# Antibody variants against the Olee1-like protein of Betula pendula

The target, Olee1-like protein: ESRFFVEGKVYCDNCRTQFVTKLSTYMKGAKVSLECRNREGGTLIYSSDSETDKSGTYRIPVDGDHEEEICEIALKKSSDPDCSEVSKDPFLKKSARISLTKNNGISTPVRLANPLGFMKKKPLPECAKALRELGMNPDDVIQ

The starting antibody Fv, numbered sequentially along each chain: VH: QVQLVQSGAEVKKPGASVKVSCKAFGYTFTKYSIHWVRQAPGQGLEWVGWIRLKKGLKNYAQKFQGRVTMTRDTSISTAYMELSRLRSDDTAVYYCARHDNALGYSDIWGQGTMVTVSS VL: DIQMTQSPSSVSASVGDRVTIACRASESVYTALNWYQQRPGKAPQLLIYAGGELQSGVPSRFSGSGSGTDFTLTINSLQPEDFATYYCQQAHGQRFTFGGGTKLEIK

Predicted structure:
Amino acid sequence: ESRFFVEGKVYCDNCRTQFVTKLSTYMKGAKVSLECRNREGGTLIYSSDSETDKSGTYRIPVDGDHEEEICEIALKKSSDPDCSEVSKDPFLKKSARISLTKNNGISTPVRLANPLGFMKKKPLPECAKALRELGMNPDDVIQ
Amino acid sequence: QVQLVQSGAEVKKPGASVKVSCKAFGYTFTKYSIHWVRQAPGQGLEWVGWIRLKKGLKNYAQKFQGRVTMTRDTSISTAYMELSRLRSDDTAVYYCARHDNALGYSDIWGQGTMVTVSS
Amino acid sequence: DIQMTQSPSSVSASVGDRVTIACRASESVYTALNWYQQRPGKAPQLLIYAGGELQSGVPSRFSGSGSGTDFTLTINSLQPEDFATYYCQQAHGQRFTFGGGTKLEIK
């Protein structure tokens, strides 16, 4: 009877790090898809498309219990042609698995997906400084 | 069978370096990351860093930045962690773990490598 | 970095008891929260990922709940093999962190 909702944000990955930094900007109008695949062969069982609002947030209502499936959010289309690259690594272009079942001990109907980012073609000039302020070597984390 | 096998125990003096290896078996090495986690005697788990095995991108815990280097050799499915300028409080068991970046967890762990730093 | 606070640091319980362990993140980790079990002298083993998903082979008496900042691990009807140390870990931030651990002891 109750519906699940998947909520998450899409950002422009201005530093090409595939994590949010202070230089990241949330993207209005970015297209994403909730994709649920069976565990055995990866066949798409359930799909629902969505688009981010002014804050870069999408919210997808989900019907049914998807206990036997692996459900993830995938990036589909950027709203900014200068920030539209999706990682070619299939493990980096999707959120972590999102549990869409009542049988996992999670009682709330809202499931928060990790933020996902389209990459800018080149890192912003400020990225190296921003990453060093976090104590990181830019050469180790910028793709 | 899927497993990670680490190099043997090391005894080092303060100021030295140690390089621990972690060889993967039974799966496609470059589809995953290797995470390094250490545990001092009687203490909890401490994340040291990760290396993504396809491109060699890496990220270290802040306390190890400048002292740790993570590398891999994809031709022999082996990851390495080198820790330099060792101190007595670096005495710990060092684990490597296979990390699935899409699912966000470490499901296969090596047996651990004891590194003892003493004068 | 995201700080993970685990409570309690230890708990004494009897076989058959229900035990709940809490983990709190200093900022939202969404669902990127894992639970590991470590028996003495052994490497950690993954129990639960994505806040509440059981890893293959993990008994159904284990469950995880929460999202955002507040998470719990629950063990229903403790068995002798469940006496171990449990760690939460966030895998959301730029750098990953573990909770301090909870040692579960036989009363």

All structures here are computed predictions, and every outcome comes from scoring the modelled interface rather than from measurement.

## 1. Heavy R52->I

Heavy R52, in CDR-H2, rests against target L92. What does isoleucine do here?

The change is predicted to weaken binding greatly. The mutant cannot be placed reliably on the target, so contacts offer no explanation.

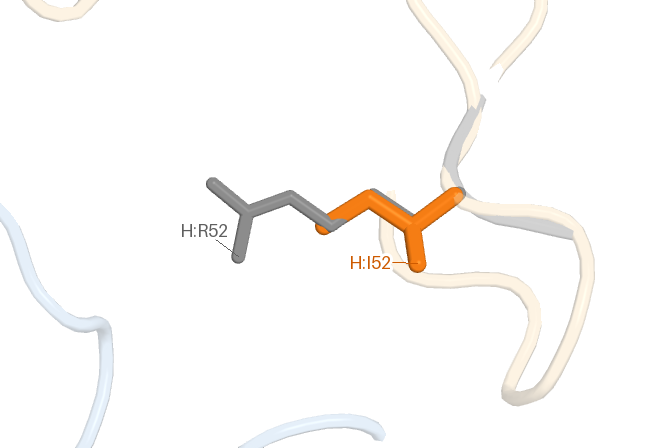
Heavy R52->I, with the old binder overlaid on the new pose, the old side chain gray and the new orange; target residues, otherwise blue, are too distant to draw. In every panel, a dashed line is a polar contact in that particular model; the text goes by what most predictions agree on, which may be fewer bonds.

## 2. Light T31->W

Light T31, in CDR-L1, hydrogen-bonds to the backbone of target L112. How does tryptophan compare?

This mutant is a poorer predicted binder. Its pose is uncertain, but a bulky ring may fit badly where a small hydroxyl-bearing residue meets the target backbone.

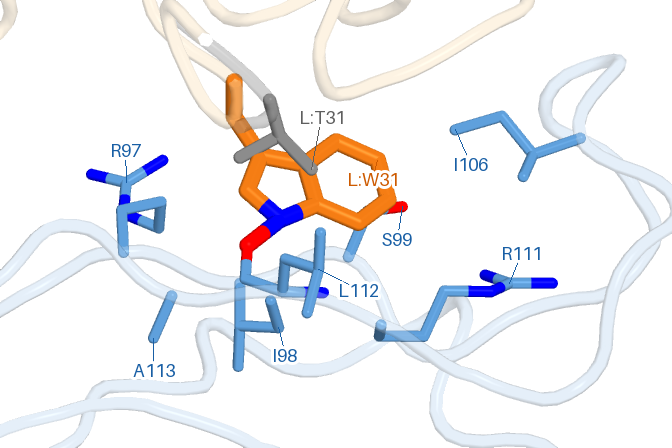
Light T31->W with target R97, S99 and L112.

## 3. Light Y30->I

Light Y30, also in CDR-L1, lies against target L112, A113 and P115. What follows from substituting isoleucine?

The modelled interface deteriorates sharply. No dependable pose emerges; a short, branched side chain probably cannot cover this patch as the flat ring does.

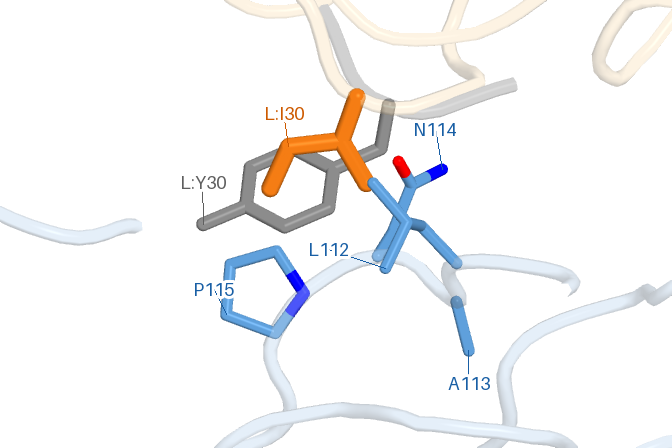
Light Y30->I with target L112, A113, N114 and P115.

## 4. Light Y49->D

Framework residue light Y49 touches and hydrogen-bonds to target R97. What happens with aspartate?

The change is predicted to be tolerated, without benefit, and is not kept. Aspartate forms a salt bridge with target R97, perhaps just compensating for the lost ring contact.

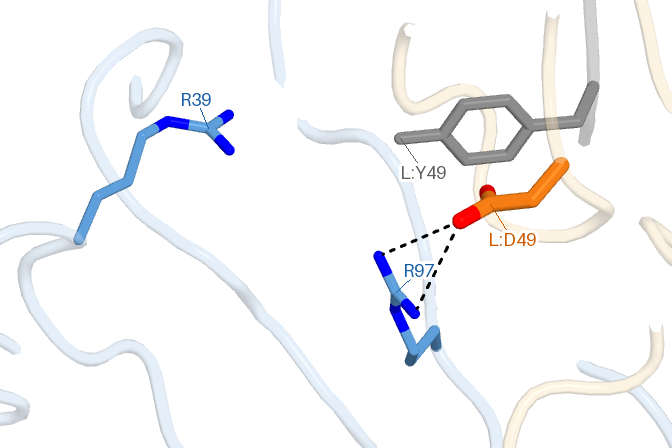
Light Y49->D with target R39 and R97.

## 5. Light Q94->A

Light Q94, in CDR-L3, contacts target F19 and M136 and hydrogen-bonds to the V20 backbone. What does trimming it to alanine do?

It is predicted to strengthen binding, and this mutant becomes the baseline. Alanine retains only the target F19 contact, while light T31 and A32 gain hydrogen bonds to target N114. The smaller residue may let the light chain settle more favorably.

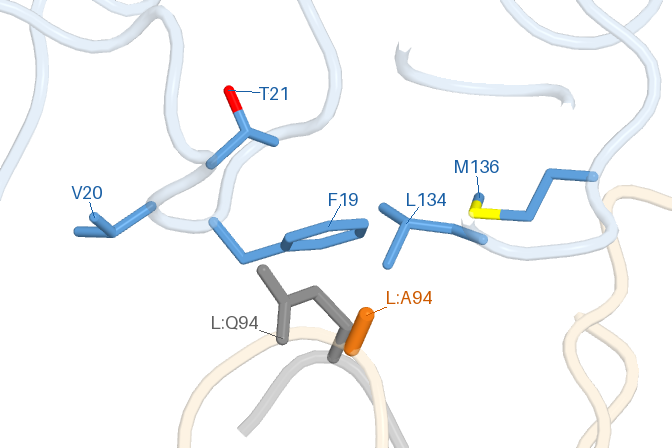
Light Q94->A with target F19, V20 and M136.

## 6. Heavy N59->W and light G93->V

In the baseline, heavy N59 in CDR-H2 touches target M136, and light G93 in CDR-L3 grazes target F19. How does enlarging both turn out?

The mutant is far inferior by the score. Both positions keep those contacts, but light T31 loses hydrogen bonds to target R97 and N114. Added bulk may displace the light chain, though neither change can be blamed individually.

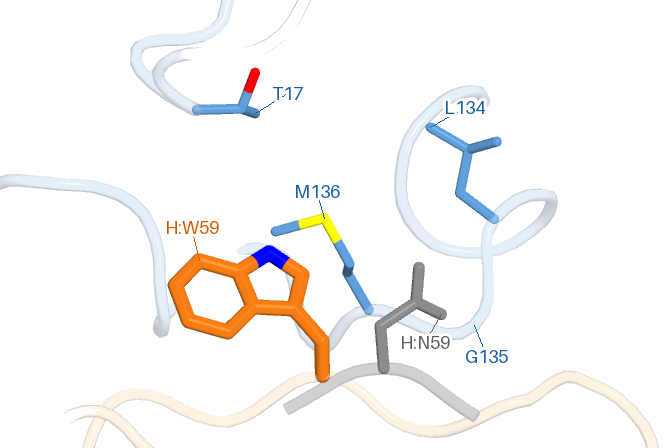
Heavy N59->W with target T17, G135 and M136.

## 7. Heavy K31->V and light Y30->L

Heavy K31, in CDR-H1, leans on target F91, while light Y30 spans target L112 through P115. What do valine and leucine bring?

Together they are predicted to be very damaging. Valine still meets target F91, but leucine reaches only P115. The pose shifts, and light T31 and A32 lose hydrogen bonds to target N114. The missing ring is a plausible cause, given mutant 3.

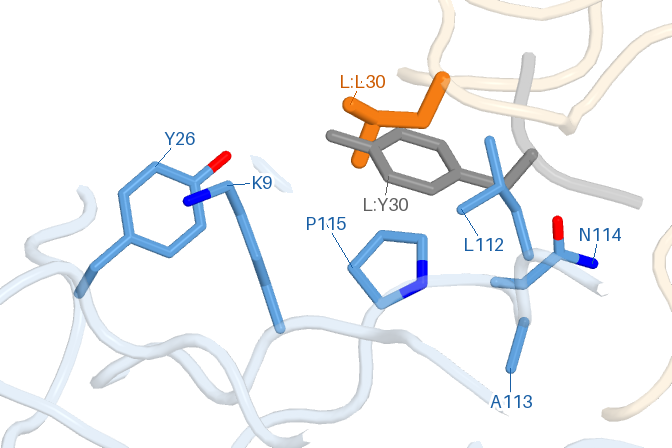
Light Y30->L with target L112, N114 and P115.

## 8. Light H92->M

Light H92, in CDR-L3, sits against target P115. How does methionine fare?

It is predicted to weaken binding. The proline contact survives, but light Y30 loses target L112 and light T31 loses its bond to the target R97 backbone. Histidine's rigid ring may help position neighboring CDR-L1.

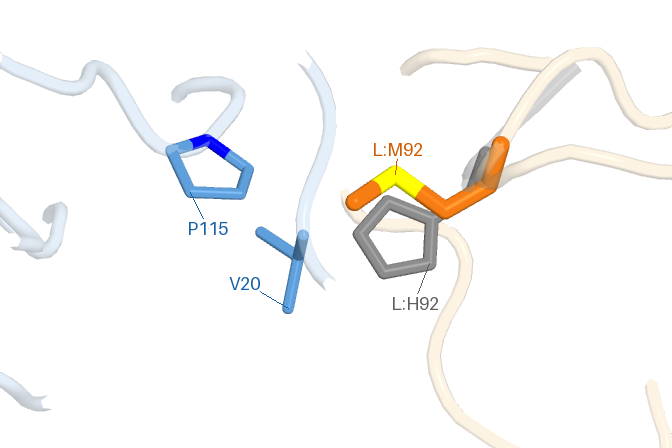
Light H92->M with target V20 and P115.

## 9. Light Y30->M and light R95->V

Light Y30 covers target L112 through P115, whereas light R95 in CDR-L3 only brushes target L134 and G135. What results from methionine and valine?

The result is a much poorer predicted binder, with no trustworthy pose. Removing the aromatic ring is again suspect, although the arginine's contribution cannot be separated.

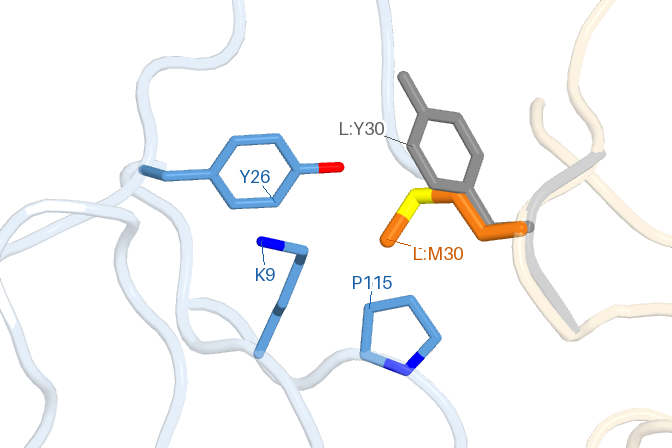
Light Y30->M with target K9, Y26 and P115, the old binder overlaid on the new pose.

## 10. Heavy L57->M

Heavy L57, in CDR-H2, contacts target M136 and V141. What is the effect of methionine?

The modelled interface improves, and the change joins the baseline. Methionine keeps both contacts and adds target D140. Its longer, flexible side chain probably follows this surface more closely.

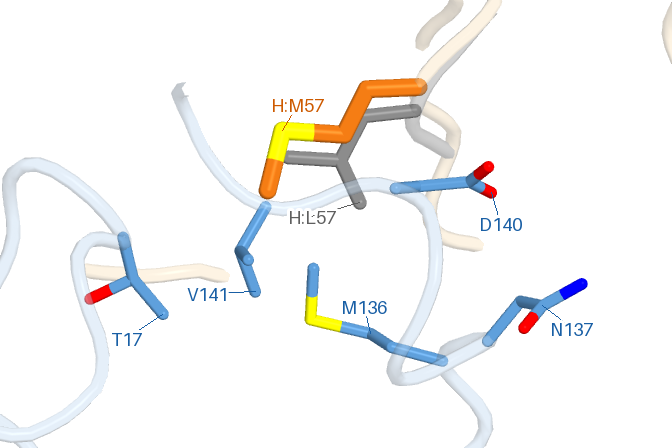
Heavy L57->M with target M136, D140 and V141.

## 11. Light Y30->W and light A94->V

Light Y30 lies along target L112 through P115, and light A94 touches target F19. What happens when both grow?

The mutant is probably inferior by the score and is set aside. Tryptophan adds target K9, and valine adds target L134 and M136. These extra contacts do not explain the apparent decline.

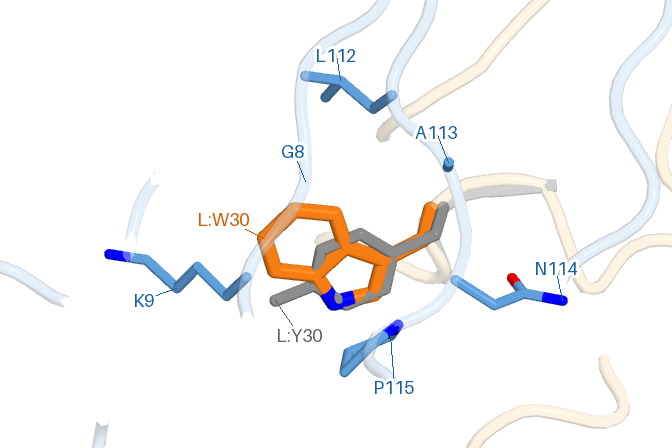
Light Y30->W with target K9, L112 and P115.

## 12. Heavy K31->G and light T31->S

Heavy K31 rests on target F91, and light T31 hydrogen-bonds to target L112 and N114. What happens when both shrink?

The pair is predicted to strengthen binding greatly and enters the baseline. Glycine scarcely meets target F91, which heavy Y32 now contacts. Serine keeps the main-chain bonds and trades a side-chain bond to target N114 for one to the L112 backbone. Light G52 and E53 gain hydrogen bonds to target S99. Less bulk may allow closer seating, but neither change is tested alone.

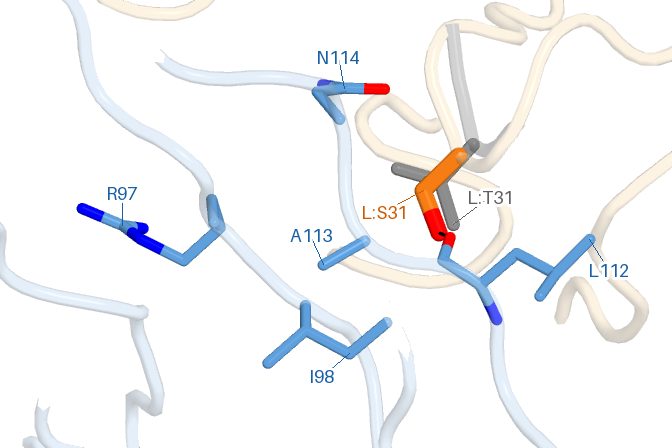
Light T31->S with target L112, A113 and N114.

## 13. Light S31->N and light G52->A

Light S31 hydrogen-bonds to target L112 and N114, and the backbone of light G52, in CDR-L2, bonds to target S99. How do asparagine and alanine compare?

They are predicted to be damaging. Asparagine bonds to the target backbone at R97 and N114 but merely touches L112, and alanine loses the S99 bond. Either larger residue could be disturbing a close polar fit.

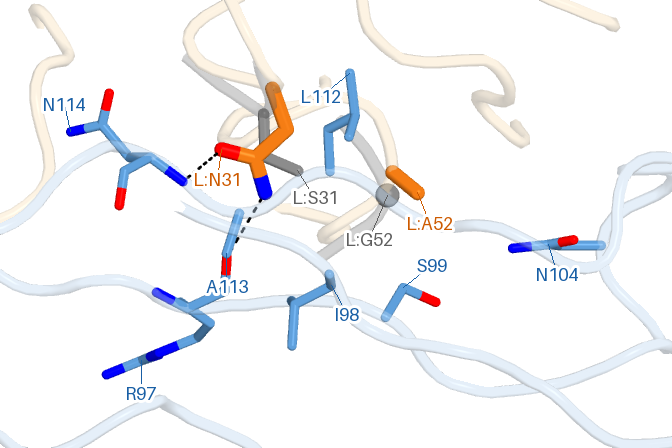
Light S31->N and light G52->A with target R97, S99, L112 and N114.

## 14. Heavy N101->Q

Heavy N101, in CDR-H3, hydrogen-bonds through its backbone to target K94. What does glutamine alter?

Predicted binding is essentially unchanged, and the baseline stays. Glutamine adds contact with target L92 and keeps the backbone bond, which presumably depends little on side-chain length.

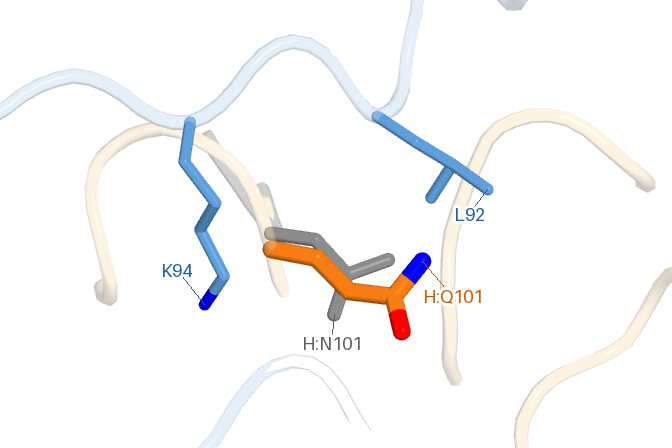
Heavy N101->Q with target L92 and K94.

## 15. Heavy R52->Y and light E53->Q

Heavy R52 bonds to the target T17 backbone, near the like charge of target K94. Light E53, in CDR-L2, forms a salt bridge with target R39, touches R97 and hydrogen-bonds to S99. What does neutralizing both do?

The mutant is about equal by the score and is not retained. Tyrosine bonds to target D89 and touches F91, while glutamine keeps only the S99 bond. New contacts and reduced repulsion may offset the lost salt bridge.

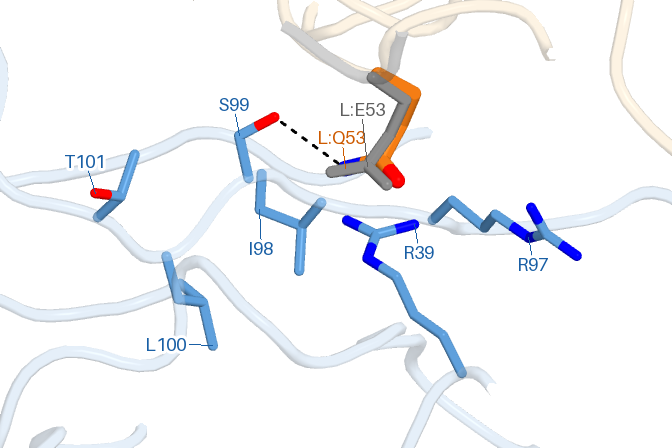
Light E53->Q with target R39, R97 and S99.

## What the target wants from a binder

The best predicted binder is mutant 12, far superior to the start by the score. It carries heavy K31->G, heavy L57->M, light T31->S and light Q94->A.

Its sequence: VH: QVQLVQSGAEVKKPGASVKVSCKAFGYTFTGYSIHWVRQAPGQGLEWVGWIRLKKGMKNYAQKFQGRVTMTRDTSISTAYMELSRLRSDDTAVYYCARHDNALGYSDIWGQGTMVTVSS VL: DIQMTQSPSSVSASVGDRVTIACRASESVYSALNWYQQRPGKAPQLLIYAGGELQSGVPSRFSGSGSGTDFTLTINSLQPEDFATYYCQQAHGARFTFGGGTKLEIK

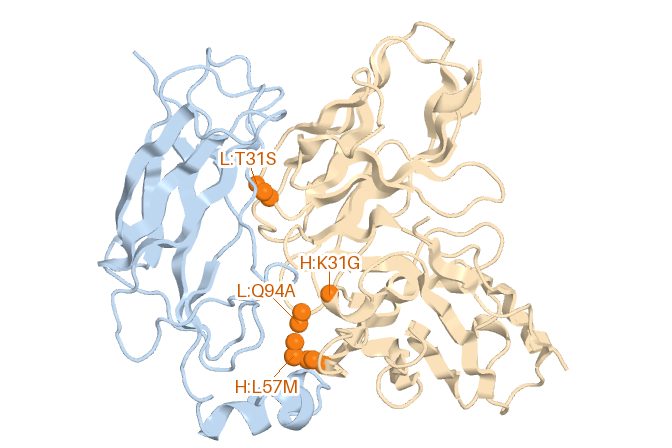
The final complex, with the target pale blue, the binder pale orange and side chains differing from the start as orange spheres.

Along target L112 through P115, the predictions favor tyrosine at light 30, a small hydroxyl-bearing residue at light 31 and histidine at light 92. They prefer alanine at light 94 against target F19, and methionine at heavy 57 against target M136, D140 and V141. Glycine at heavy 31 and light 52 is supported only by paired changes.

Polar residues at light 49 and 53 engage target R97 and S99, with some latitude. Heavy 52 appears to suit a long side chain able to hydrogen-bond, and fares poorly with isoleucine. The predictions argue against aliphatic residues at light 30, bulk at light 31, and enlarging heavy 59 and light 93 together.